# Side-chain swaps in a nanobody aimed at a CARD domain

The starting design is a 122-residue nanobody set against a CARD domain-containing protein from Mastacembelus armatus. Every structure and binding effect here is computed, not measured.

Target: MYVFLILTDQTSWAQFVQDVSEQVLNQLLDSLLQQGVINQEEMESARAETRADRARAVIDTVRRKGTEASSVLIDSLCQLDPHVFQNLGPDVK

Starting nanobody: QVQLQESGGGLVQAGGSLRLSCAASGSIPSPSVSGWYRQAPGKEREFVATITRGGTINYADSVKGRFTISRDNAKNTVYLQMNSLKPEDTAVYYCAVLVIDSALGNAILFYWGQGTQVTVSS

Numbering runs sequentially along each chain, without an antibody scheme. The binder's CDR1 and CDR2 loops sit along the target helix bearing S71, D75 and Q79. CDR3 reaches target W13, R63 and F85, while the framework meets target H83, Q86 and P90.

Each step makes two swaps in the reference, the best design so far. Residues belong to the binder unless marked as the target's.

## Step 1: S32T and A107F

S32 hydrogen-bonds to target S71, and A107 grazes target L7 and D9. Where does this variant stand against the reference?

Prediction: Level with it. T32 keeps the bond and adds contact with target I74, while F107 meets target T8. The extra contact seems to count for little.

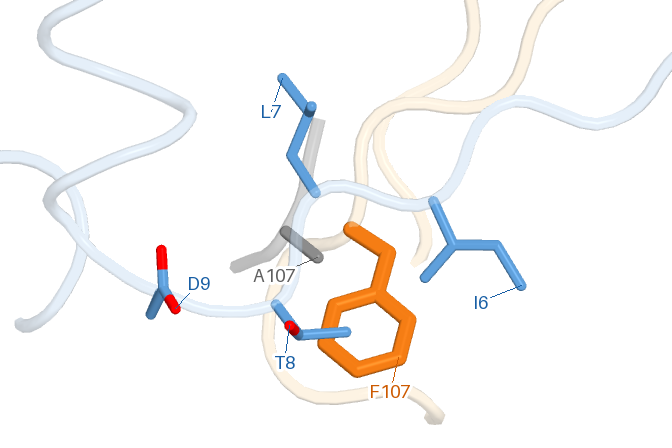
A107F beside target L7, T8 and D9, with the old side chain gray, the new one orange and target residues blue, as in all close-ups. Dashes in these pictures mark polar contacts in a single prediction; the discussion ignores those that don't recur across predictions.

## Step 2: T52N and A107K

T52 hydrogen-bonds to target D75 and rests against target C78, while A107 is peripheral. Do these swaps weaken or strengthen the grip?

Prediction: They weaken it. No reliable placement emerges. Asparagine may fit less well than compact threonine, but the lysine could also be responsible.

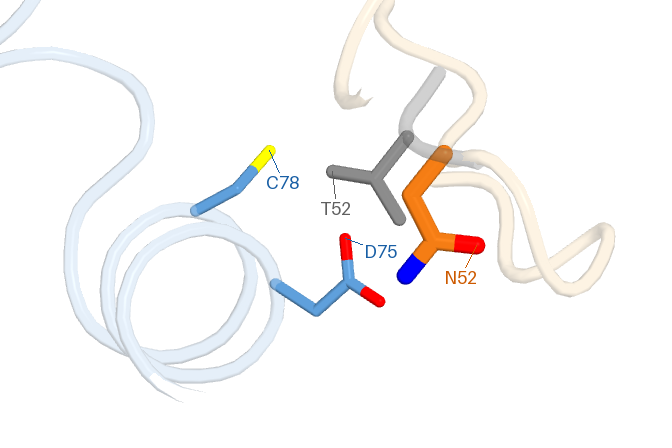
T52N with target D75 and C78.

## Step 3: N58I and A107Y

N58 bonds to the backbone of target C78 and touches target P82; A107 makes little contact. Should we expect binding to change?

Prediction: It stays about the same. I58 lies against both residues without the bond, and Y107 reaches target L7 and R63. Nonpolar contact may offset the lost bonds, including R45's to target P90.

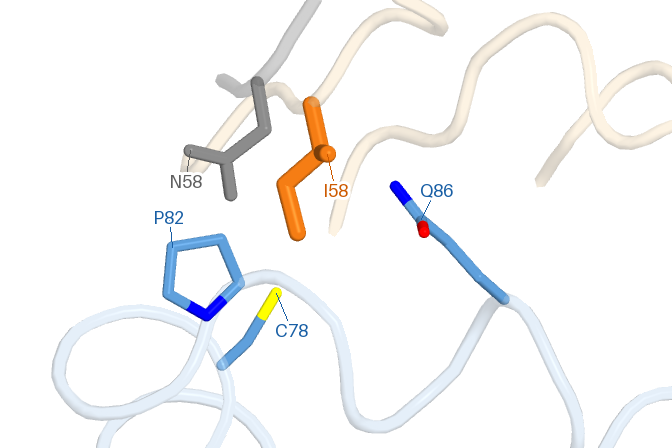
N58I with target C78, P82 and Q86.

## Step 4: R53Y and I108G

R53 forms a salt bridge with target E68, and I108 nestles against target S12 and W13. Is the binder improved?

Prediction: It appears not; binding worsens. The docking becomes uncertain. Glycine removes a hydrophobic side chain and may loosen CDR3, while tyrosine removes a charge; their effects cannot be separated.

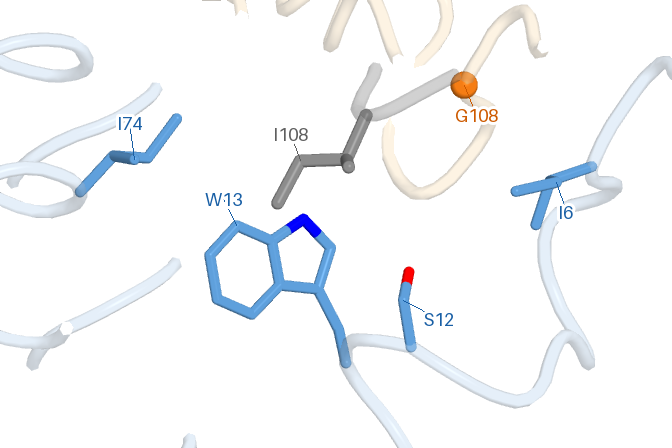
I108G with target S12, W13 and I74.

## Step 5: T56R and L109M

T56 hydrogen-bonds to target D75 and Q79, and L109 touches target I6. Weaker or stronger?

Prediction: Weaker. The model finds no dependable arrangement. Long arginine may be unable to reproduce threonine's close-range bonds, though methionine could contribute.

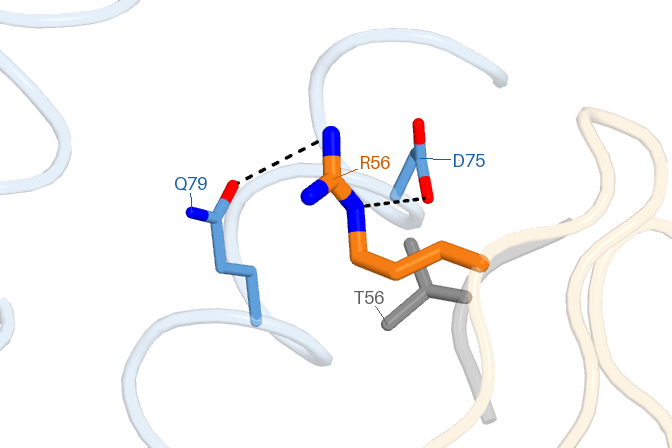
T56R with target D75 and Q79.

## Step 6: I108T and F110H

I108 contacts target S12 and W13, and F110 lies against target F85, L88 and G89. Where does this variant land relative to the reference?

Prediction: On par. T108 hydrogen-bonds to target D9, and H110 touches target I6 and L88. New polar bonds may compensate for reduced hydrophobic contact.

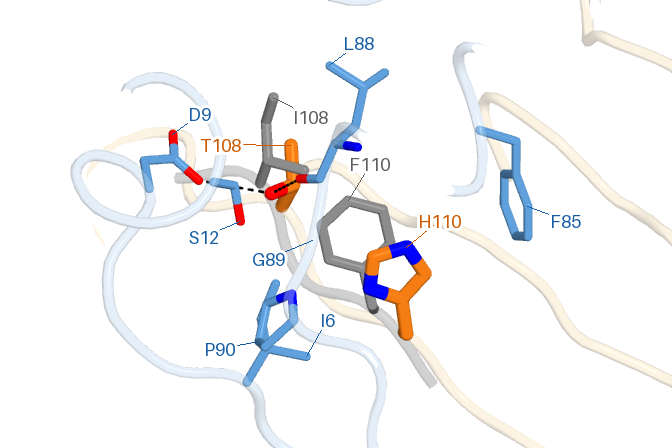
F110H and I108T with target I6, D9, F85 and L88.

## Step 7: N58D and L104F

N58 bonds to the backbone of target C78, whereas L104 has no lasting partner. How does this variant compare with the reference?

Prediction: Behind it. Its position on the target is unresolved. Aspartate cannot donate a bond to a backbone carbonyl and, unlike the earlier isoleucine, adds charge, which may matter. F104's part is unknown.

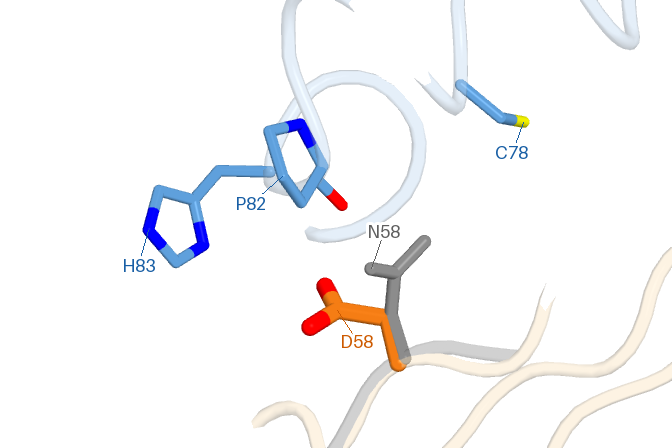
N58D with target C78, P82 and H83.

## Step 8: G54L and N106Q

G54 just brushes target D75, and N106 touches target R63 and bonds to its backbone. Does the grip tighten or loosen?

Prediction: It tightens. L54 settles against target V72 and D75. Q106 bonds to target T67 and, through its own backbone, to target W13. Leucine's bulk and glutamine's reach may both help. This variant becomes the reference.

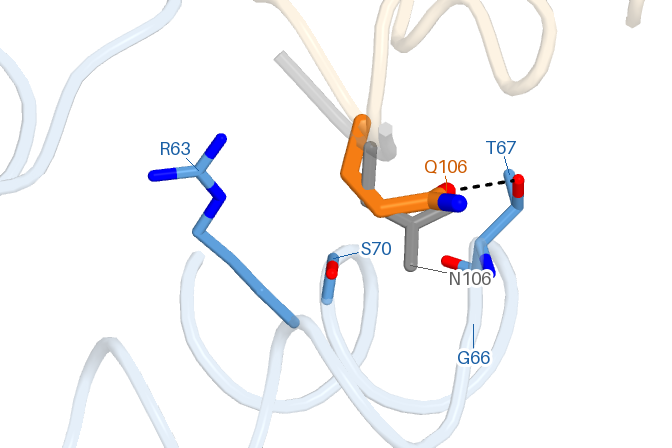
N106Q with target R63, G66 and T67.

## Step 9: T56H and A107Y

T56 bonds to target D75 and Q79 and touches target C78; A107 skims target L7 and T8. Will binding stay intact or change?

Prediction: It changes for the worse. H56 keeps the bonds but leaves target C78, and Y107 only grazes target W13. Tyrosine was tolerated in step 3, which tentatively points to histidine's fit.

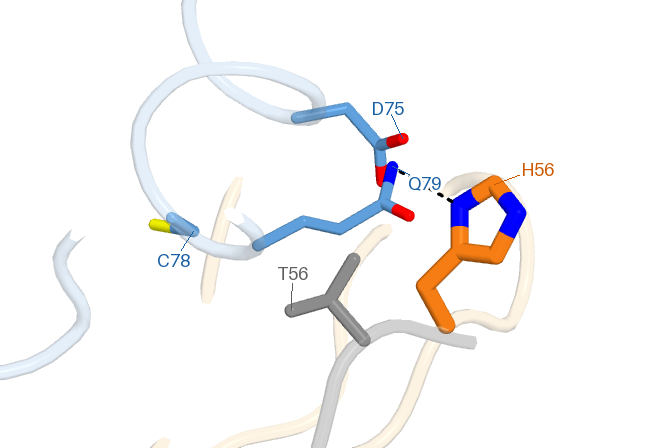
T56H with target D75, C78 and Q79.

## Step 10: S32K and Y111F

S32 bonds to target S71, and Y111 leans on target F4. Do these swaps improve the binder?

Prediction: Apparently not; binding declines. K32 keeps the bond and reaches target I74, but F111 merely brushes target I6, and I100 loses target T67. Those losses may outweigh the gain.

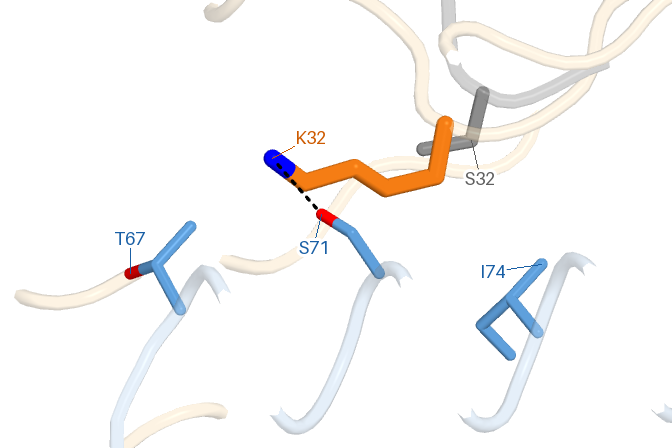
S32K with target T67, S71 and I74.

## Step 11: T56N and Y111M

T56 bonds to target D75 and Q79, while Y111 contacts target F4. Is the resulting binder weaker or stronger?

Prediction: Weaker. M111 still meets target F4, but N56 loses the bond to target Q79, and L54 leaves target V72. A looser CDR2 fit is a plausible cause.

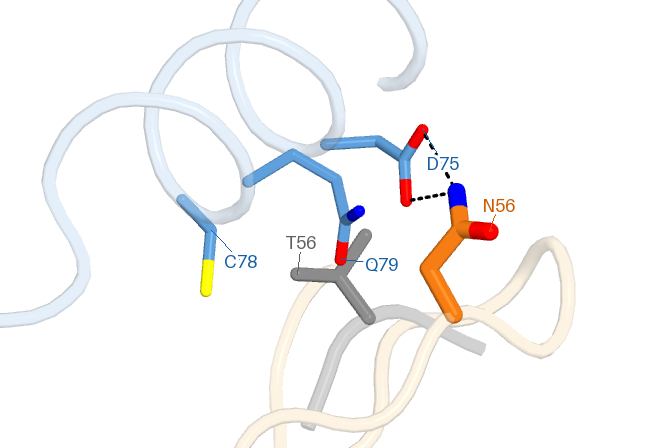
T56N with target D75, C78 and Q79.

## Step 12: S32N and G105Q

S32 bonds to target S71, and G105's backbone bonds to target R63. Does this variant land above or below the reference?

Prediction: On par. Both bonds survive, probably because asparagine can stand in for serine and a backbone bond needs no particular side chain.

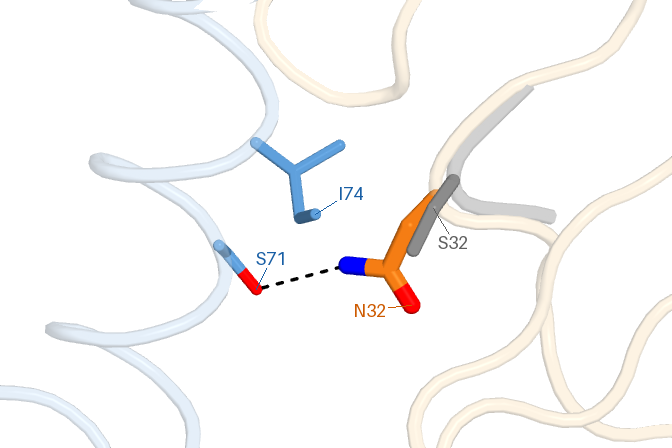
S32N with target S71 and I74.

## Step 13: T56Y and I100T

T56 bonds to target D75 and Q79, and I100 covers target T67, S70, S71 and I74. Where does this variant stand?

Prediction: Behind the reference. Y56 stays in contact without its predecessor's bonds, and T100 retains only target I74. Losing both polar anchoring and hydrophobic cover probably hurts.

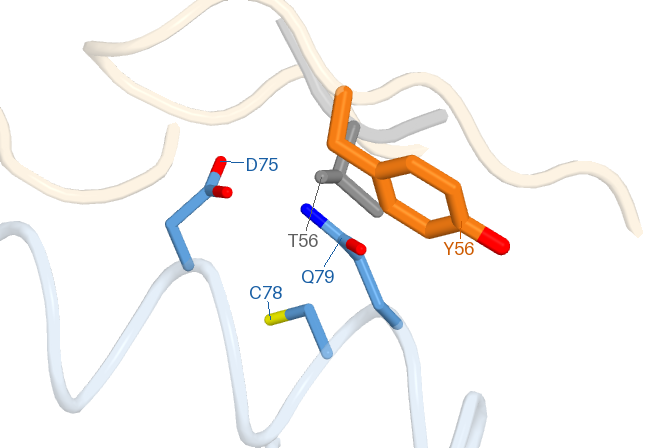
T56Y with target D75, C78 and Q79.

## Step 14: N58Y and F110Y

N58 bonds to the backbone of target C78, and F110 rests on target F85. Is the grip weakened or strengthened?

Prediction: Weakened. Y58 touches only target P82, and Y110 shifts to target L88. Step 3 tolerated losing the same bond, so ring bulk or the change at 110 may matter more.

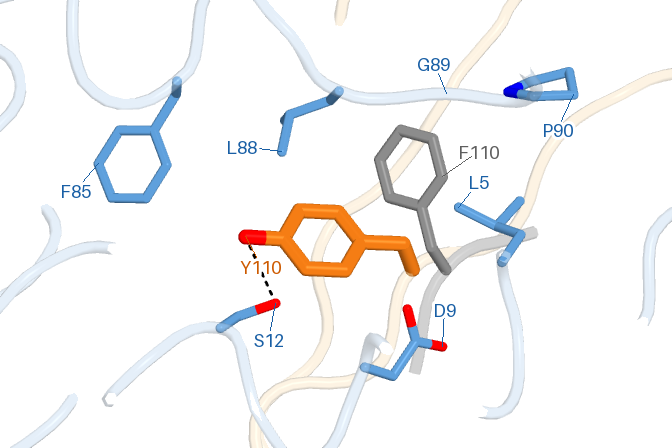
F110Y with target F85, L88 and G89.

## Step 15: T56S and L104Y

T56 engages target D75, C78 and Q79, while L104 has no consistent contact. Should we expect binding to hold or change?

Prediction: It changes for the worse. S56 keeps only target Q79, and Y104 finds no partner. Threonine's methyl group may both supply contact and orient its hydroxyl.

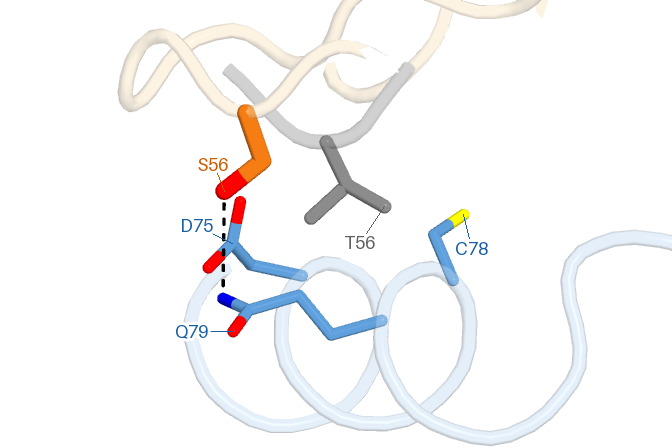
T56S with target D75, C78 and Q79.

## Step 16: L104R and I108L

L104 lacks a steady partner, and I108 sits against target L7, W13 and F16. Is the binder improved?

Prediction: It appears so. L108 keeps target W13 and F16 and adds a backbone bond to target S12, while R104 grazes target D9 and R63. Leucine's shape may seat the loop better, though arginine could contribute. Both swaps enter the reference.

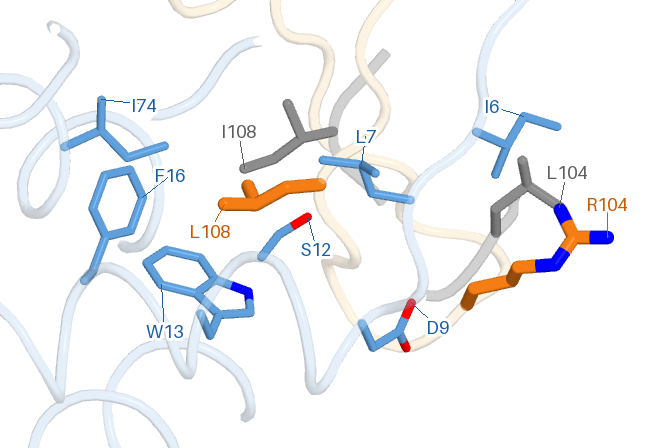
I108L and L104R with target D9, S12, W13 and F16.

## Step 17: R53S and F110R

R53 pairs with target E68, and F110 now touches target L88. Weaker or stronger?

Prediction: Much stronger. The binder shifts, and S53 gives up the salt bridge, just brushing target S71. R110 lies against target F85, forms a salt bridge with target D91 and bonds to the backbone of target F85 and Q86. Its own backbone pairs with target P90 and V92.

Arginine's long stem and charged tip seem suited to this mixed surface, although serine may assist the shift. This is the new reference.

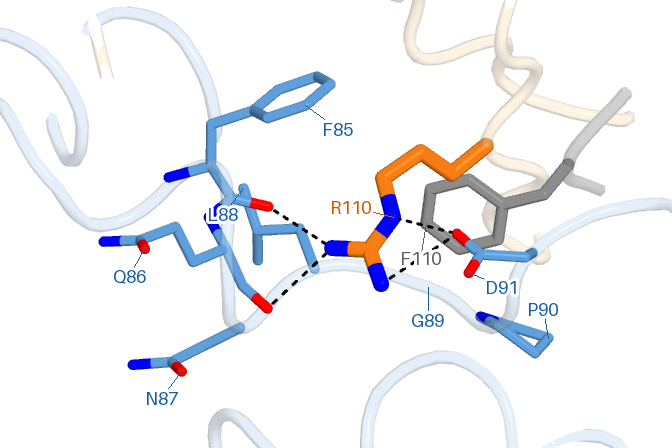
F110R with target F85, Q86, P90 and D91.

## Step 18: S32A and R110S

S32 now only skims target S71 and I74, while R110 links target F85, Q86, P90, D91 and V92. Where does this variant land?

Prediction: Below the reference. The binder moves again, A32 grazes target I74, and S110 touches only target L88. Losing arginine's network is the likelier cause, though it is not tested alone.

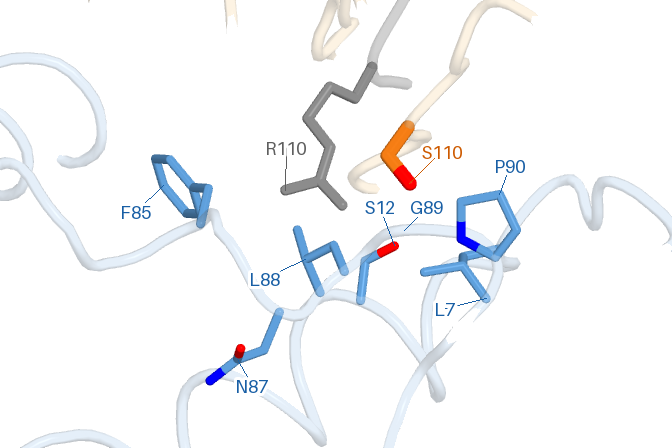
R110S with target F85, L88 and P90.

## Step 19: S32F and T56Q

S32 lightly touches target S71 and I74, and T56 bonds to target D75 and Q79. How does this variant stand against the reference?

Prediction: Far behind. Q56 touches both partners without bonding. F32 presses against target T67 and S71, which I100 loses, suggesting that the ring crowds out a useful contact.

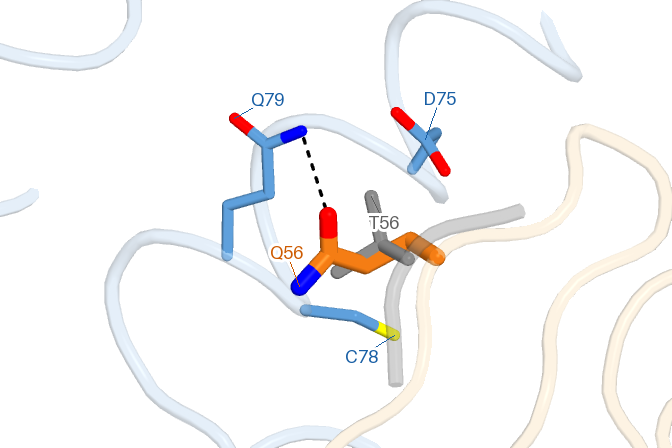
T56Q with target D75, C78 and Q79.

## What the predictions favor against this target

The best design comes from step 17 and carries R53S, G54L, L104R, N106Q, I108L and F110R. Its predicted binding is far better than the start's, with a confidently modelled interface.

Final nanobody: QVQLQESGGGLVQAGGSLRLSCAASGSIPSPSVSGWYRQAPGKEREFVATITSLGTINYADSVKGRFTISRDNAKNTVYLQMNSLKPEDTAVYYCAVLVIDSARGQALLRYWGQGTQVTVSS

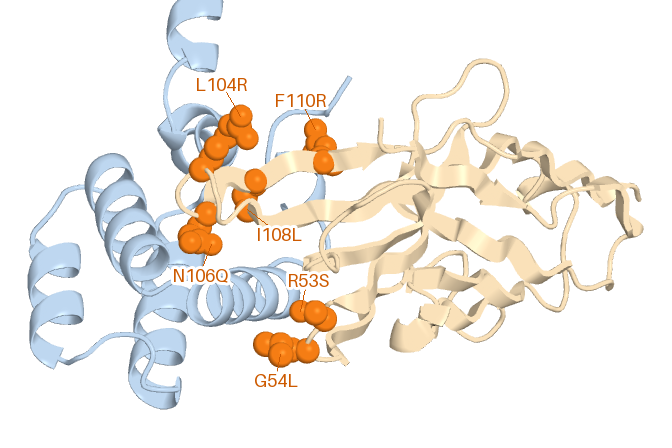
The final complex, with the target pale blue, the binder pale orange and side chains that differ from the start as orange spheres.

Because swaps come in pairs, single-position preferences remain inferences. Along the target helix from T67 to Q79, the predictions favor compact hydrogen-bonding side chains at 52 and 56 beside hydrophobic L54 and I100. Every variant replacing T56 is predicted to bind worse.

Near target W13, they favor leucine at 108, with glutamine at 106 reaching target T67. Around target F85 and D91, they favor arginine at 110, flanked by nonpolar contacts from V33, Y37, L98 and W112.

Extra bulk at 107 brings no predicted gain. The predictions argue against large side chains at 32, aspartate or tyrosine at 58, and shrinking 100, 108 or 110 to the point of losing their contacts.